The target is a SpoU-type tRNA/rRNA methyltransferase domain-containing protein from Thermoproteota, possibly just one domain of it. The site is a mostly helical surface with an adjoining loop, and the binder is a 91-residue minibinder.

Target sequence: MNLSVIFYHPKNPQNLHDVAALAASLRARLYVVPRPGVDYKLEMLQGRLRSRLVMVGSLAEAVDRIGDANYIVLETYGNKYLHEVKMEGDSIVLVIGAEDYGIPPSLLEALKRPVTVAKIPTAVQGMSYNVAASLAMALYEVYRRLRAGSP

Starting binder: NDFFDFDDEDGKDVKSFLGLVEVLEDLIVLMKKSPSKDAKKLLKAVMKIIEKRFKKIMKSSDEEIKKQAKSAYKSIKKAADAMEAALDEDD

Modelled complex:
């Protein structure tokens, strides 16, 4: 099982650093599509985390580099909850978007590979406040399913 | 109304912190059912992020926000330390 994370257009360097730490905790490769004009202060990121981070020019480039995988986009406009999404195959890619504008649906429609757009349910208040919280929930769901479905 | 992916502004740091605390509470409940080394790694990573955001909130001059954050942090720290200890026993 391969696990990758794509972070599209991070705005806040702190969020990128948090996402890097979360991805590394489960040995996931982190692809970042940088937002023009943002200094992510990568010199302040621990070298172990920085070495697992791949900068790419676009979402399409990240998808091309990863190849065949189950692509799951975490967005509020998804018509399925994450726990309803099938997580089959040897490779799973979690895609998270910009803190302020997410991932435009037209960008997803332009990809040459199918993606599943999923939303994360919240018990009371919603998880839309923080990309790190959303990613942590998604990573746990992947982990839970790997344990349940591992042959 | 919940808005997805707000900018990092005053007040939003507290909502972000509380959201992470809620997530870790949920994760701990689920990790008790399925302990593993991967669960421990994720637990520690989330808790480190919570600690970092907590420290940022404590630099705020708003005493009401600090009080709320201290209460949530104390509770989740206790739960996380207990869960980590339980996960260590399985090693």
């Amino acid at each position: 099982m391969n696990l990758s994370v794509i972070f599209y257009h991070p705005k806040n360097p702190q969020n990128l650093h948090d996402v890097a730490a979360l991805a590394a905790s489960l040995r996931a490769r982190l692809y970042v599509v940088p937002r023009p004009g943002v200094d992510y202060k990568l010199e302040m990121l621990q070298g172990r985390l920085r070495s697992r981070l791949v900068m790419v020019g676009s979402l399409a480039e990240a998808v091309d580099r990863i190849g065949d995988a189950n692509y799951i986009v975490l967005e509020t406009y998804g018509n399925k909850y994450l726990h309803e999404v099938k997580m089959e195959g040897d490779s799973i890619v979690l895609v998270i978007g910009a803190e302020d504008y997410g991932i435009p649906p037209s960008l997803l429609e332009a990809l040459k590979r199918p993606v599943t757009v999923a939303k994360i349910p919240t018990a009371v208040q919603g998880m839309s406040y923080n990309v790190a919280a959303s990613l942590a929930m998604a990573l746990y769901e992947v982990y839970r399913r790997l344990r349940a479905g591992s042959p | 109304n919940d808005f997805f992916d707000f900018d990092d502004e005053d007040g939003k740091d507290v909502k972000s912190f509380l959201g992470l605390v809620e997530v870790l509470e949920d994760l701990i409940v689920l990790m008790k059912k399925s302990p593993s080394k991967d669960a421990k790694k994720l637990l520690k990573a989330v808790m480190k992020i919570i600690e970092k955001r907590f420290k940022k909130i404590m630099k705020s001059s708003d005493e009401e926000i600090k009080k709320q954050a201290k209460s949530a942090y104390k509770s989740i720290k206790k739960a996380a330390d207990a869960m980590e200890a339980a996960l260590d026993e399985d090693d």

Initially, binder helix 1 lies along target Ala132, Ala133, Met137 and Tyr140, while helix 2 reaches target Leu22 and polar Gln14, Asn15 and Asp18. Every structure and outcome here comes from prediction, not from experiment. Each variant is compared with the template, the best design so far, and replacements always refer to the binder.

## Variant 1

L30V leaves predicted affinity about level. The shorter helix 1 side chain still meets target Tyr140. The binder shifts and gains hydrogen bonds to target Tyr140 and Tyr143, without net benefit, so the template stays.

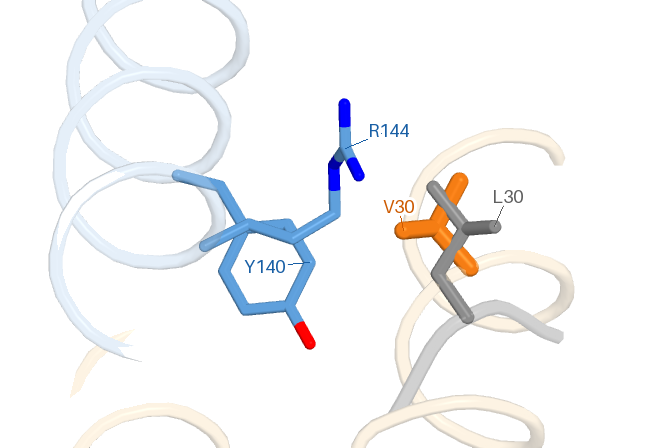
L30V beside target Tyr140 and Arg144, with the old side chain gray, the new one orange and target residues blue. Dashes in these pictures mark polar contacts in a single prediction; the text goes by what most predictions agree on, which may be fewer bonds.

## Variant 2

With F4Y, S16M, S34P and L42E, predicted affinity falls sharply. No reliable binding arrangement emerges. Methionine cannot replicate binder Ser16's hydrogen bond to target Asn130, and glutamate puts charge where Leu42 met target Tyr140. Either could contribute.

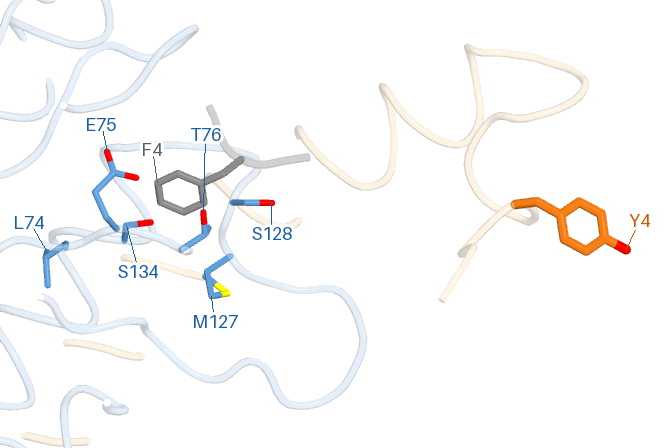
F4Y, overlaid on the template's pose, with target Met127, Ser128 and Ser134.

## Variant 3

F4K, G19V, M31Y and A45W come out far behind in the prediction. The complex cannot be placed with confidence. Binder Gly19 and Ala45 sit near target Ala133 and Leu22 respectively, so added bulk may crowd them, though no replacement is isolated.

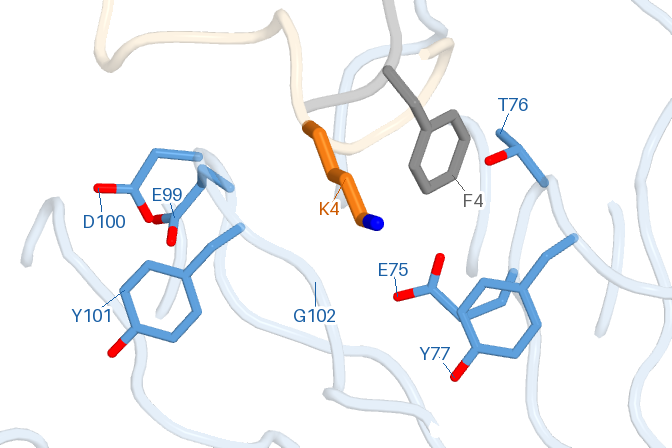
F4K with target Glu99, Asp100 and Tyr101.

## Variant 4

F4Y alone has a neutral predicted effect and is not kept. Binder Phe4, in a loop, only grazed target Glu99, whereas tyrosine rests against target Gln14. This replacement alone therefore seems unlikely to explain variant 2.

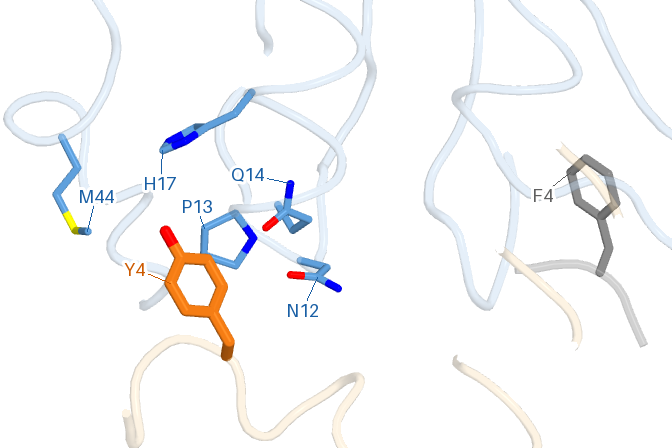
F4Y near target Asn12, Gln14 and His17, with the old binder overlaid on the new pose.

## Variant 5

D8E is expected to make little difference. The loop aspartate brushed target Asn12, and the longer glutamate finds no lasting partner. The template is unchanged.

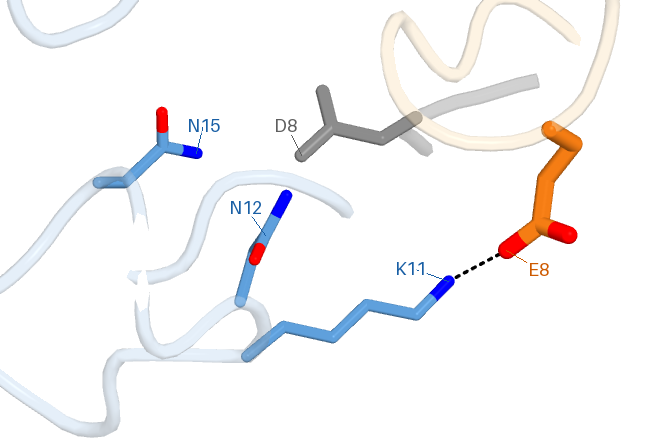
D8E near target Lys11, Asn12 and Asn15.

## Variant 6

Together, L20K, L27E, P35Y and A45K are expected to reduce affinity greatly. The prediction settles on no dependable arrangement. Binder Leu20 covered target Ala132 and Ala133, and Leu27 met target Tyr140, so burying charge on this nonpolar surface is a plausible cause.

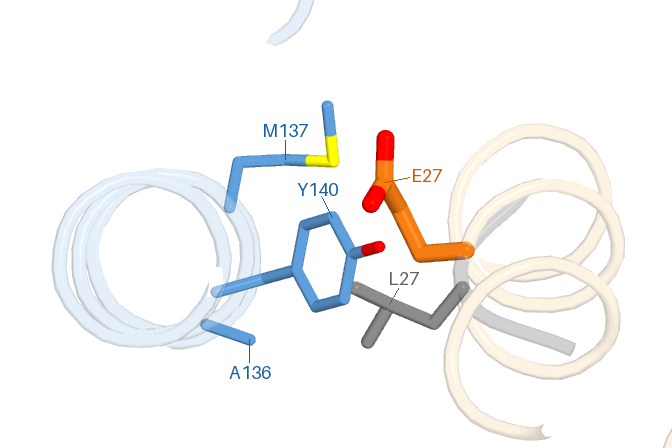
L27E, overlaid on the template's pose, with target Ala136, Met137 and Tyr140.

## Variant 7

L30N raises predicted affinity and becomes the template. Asparagine keeps leucine's contact with target Tyr140, and as the binder shifts, its backbone hydrogen-bonds to that tyrosine. The new seating may matter more than the bond, since variant 1 also gained a backbone bond there without benefit.

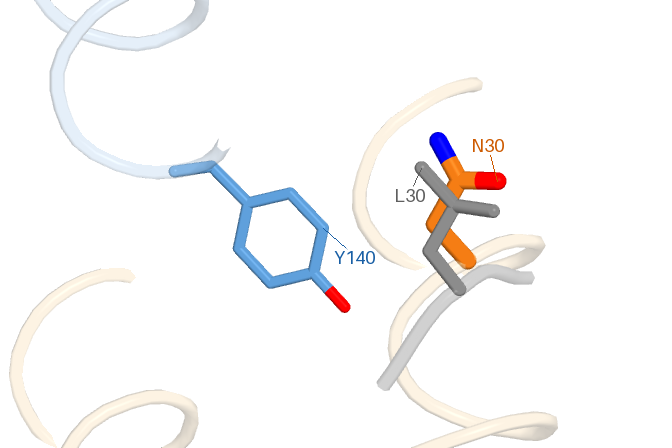
L30N beside target Tyr140.

## Variant 8

The predicted effect of S36Y, D38G, A39Y and I76V is positive, and all are carried forward. Binder Ser36 and Ala39 had only glancing contacts. Now loop Tyr36 lies against target Arg147, and Tyr39 in helix 2 meets target Tyr140, Tyr143 and Arg144. Aromatic rings suit both tyrosine and arginine neighbors, which may explain the gain, although credit cannot be divided.

Binder Gly38 gives up aspartate's close contacts with target Leu26 and Tyr143, Val76 stays off the interface, and Asn30 loses its backbone bond.

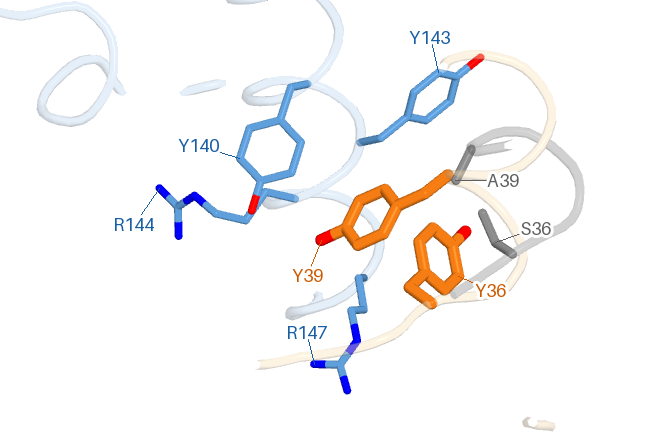
A39Y and S36Y with target Tyr140, Tyr143, Arg144 and Arg147.

## Variant 9

Predicted affinity drops steeply with L20E, L27Y, L42F and R53Y. The binder shifts, with Tyr27 meeting target Met137 and Tyr140, and Phe42 extending to target Leu22 and Ala136. However, Glu20 brings charge beside target Ala133, despite bonding to target Asn130's backbone, and Tyr53 forfeits the salt bridge to target Asp18. New contacts apparently fail to offset a poorer fit.

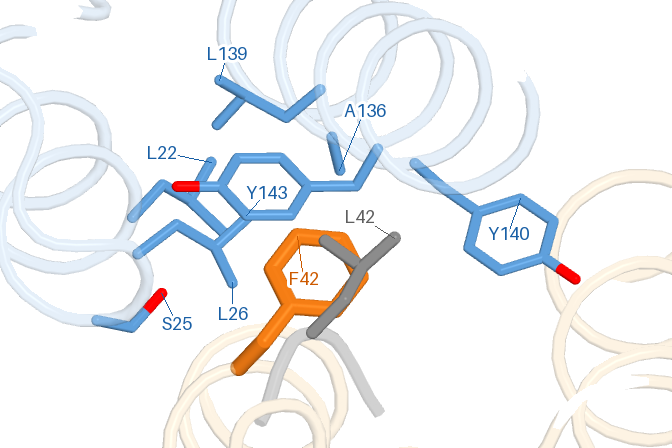
L42F among target Leu22, Leu26, Ala136, Leu139 and Tyr140.

## Variant 10

V23I is expected to hurt, so valine stays. This helix 1 position keeps target Ala133 and Met137 but trades target Tyr129 for Val124 and Met127. Even one extra methyl group may disturb a snug fit.

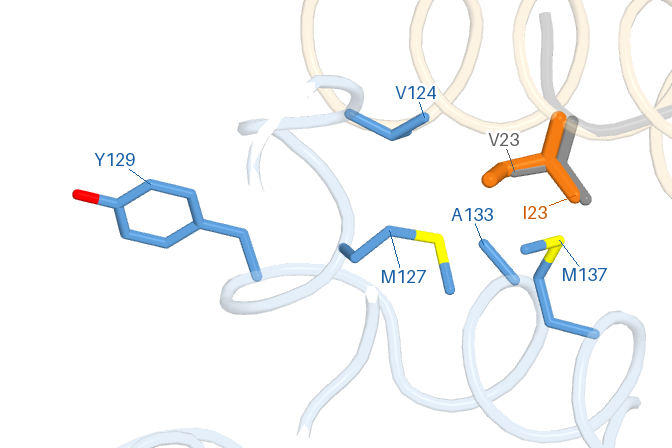
V23I with target Val124, Met127, Tyr129, Ala133 and Met137.

## Variant 11

F6L, G19Q, E22Q and N30K come out ahead in the prediction and form the new template. Where binder Gly19 hardly reached the target, Gln19 lies against target Tyr129 and hydrogen-bonds to the backbone of Ser128 and Asn130. A flexible amide suits exposed loop backbone, making this a plausible but unisolated contributor.

Binder Gln22 loses glutamate's contact with target Tyr129, Lys30 retains target Tyr140, and Leu6 has no steady partner. Binder Tyr39 leaves target Arg144 and bonds to Arg147.

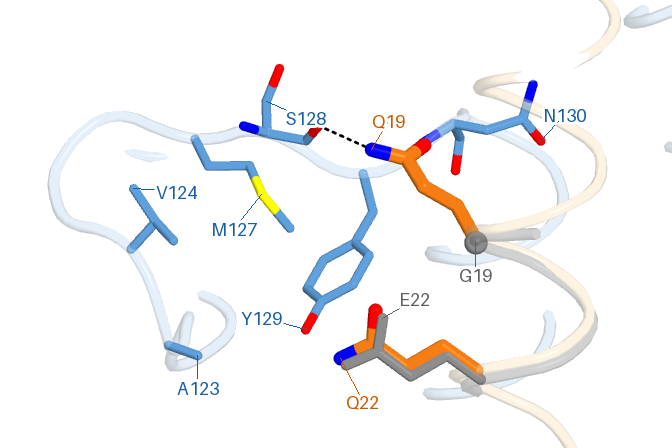
G19Q and E22Q with target Ser128, Tyr129 and Asn130.

## Variant 12

L20P has a strongly negative predicted effect. Proline touches target Asn130 instead of covering Ala132 and Ala133. The binder shifts, losing hydrogen bonds from Ser16 to target Asn130 and from Tyr39 to target Arg147. Proline lacks a backbone NH, so it may also distort helix 1.

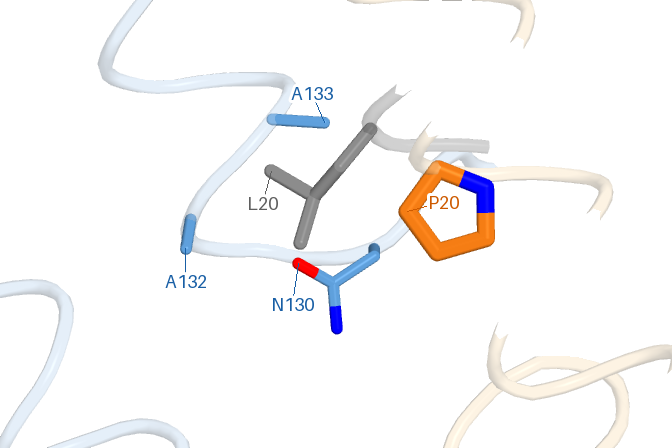
L20P near target Asn130, Ala132 and Ala133.

## Variant 13

V23L, K30S, L42Y and A45S are expected to reduce affinity substantially. Binder Ser30 hydrogen-bonds to target Tyr140, Tyr42 bonds to target Ala136's backbone, and Ser45 remains marginal. But Leu23 loses target Tyr129, and the shifted binder drops Gln19's bond to target Asn130 and Leu20's contact with target Ala132. Larger residues at 23 and 42 may unseat helix 1.

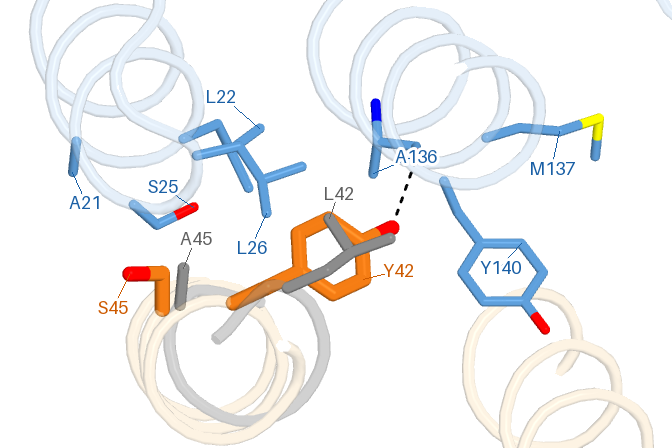
L42Y and A45S with target Leu22, Ser25, Leu26, Ala136 and Tyr140.

## Variant 14

R53Y alone leaves predicted affinity essentially unchanged and is not adopted. Arginine in helix 2 touched target Gln14, hydrogen-bonded to Asn15 and formed a salt bridge with Asp18. Tyrosine bonds to target Asn130 instead. That salt bridge thus seems replaceable, and its loss alone is unlikely to explain variant 9.

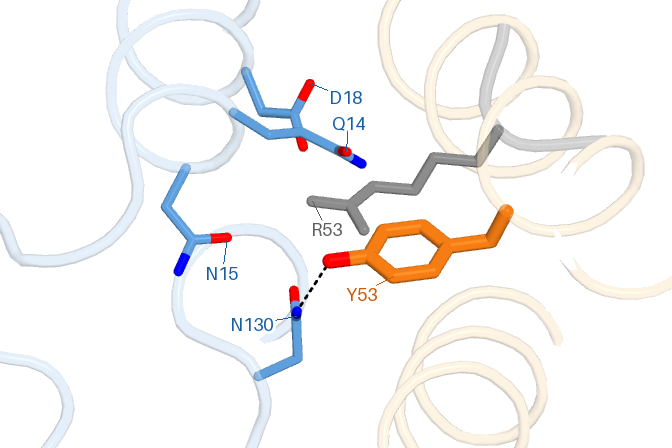
R53Y with target Gln14, Asn15, Asp18 and Asn130.

## Variant 15

Q19Y, L20R, Q22R and L27R lower predicted affinity drastically. No trustworthy complex is obtained. The binder's Gln19 amide is gone, and arginines replace the leucines covering target Ala132, Ala133 and Ala136. As in variant 6, buried charge is a suspect.

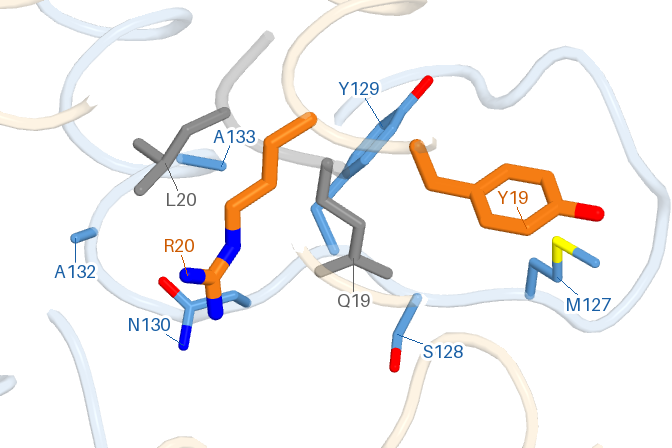
Q19Y and L20R with target Ser128, Tyr129, Asn130, Ala132 and Ala133.

## The resulting design

Variant 11 is the overall best, far ahead of the start in the prediction and with a confidently modelled interface. It carries F6L, G19Q, E22Q, L30K, S36Y, D38G, A39Y and I76V.

Final binder: NDFFDLDDEDGKDVKSFLQLVQVLEDLIVKMKKSPYKGYKKLLKAVMKIIEKRFKKIMKSSDEEIKKQAKSAYKSVKKAADAMEAALDEDD

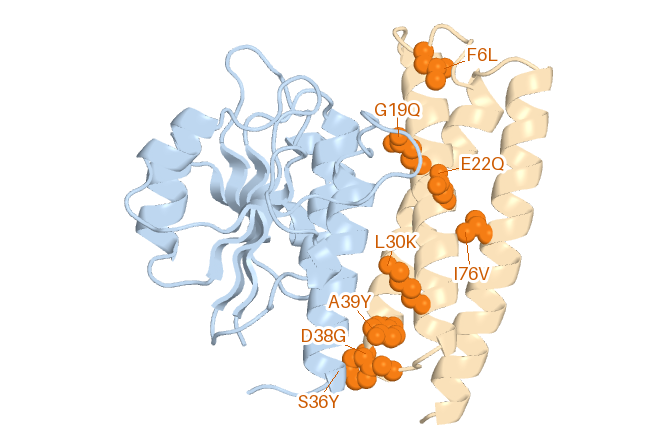
The final complex, with the target pale blue, the binder pale orange and side chains differing from the start as orange spheres.

The predictions favor an aliphatic core of binder Leu20, Val23, Leu27 and Leu42 over the target surface from Ala132 to Tyr140. At its edges, they favor polar Ser16 and Gln19 toward the target's Ser128 to Asn130 loop, and aromatic Tyr36 and Tyr39 toward target Tyr143 and Arg147. Binder Lys52, Arg53 and Lys56 complement target Gln14, Asn15 and Asp18, although position 53 also accepts tyrosine. Position 30 tolerates varied side chains against target Tyr140.

They disfavor proline at binder position 20 and enlarging Val23. Charge at 20, 27 or 42 and aromatics at 42 also look best avoided, though these appear only in combined replacements.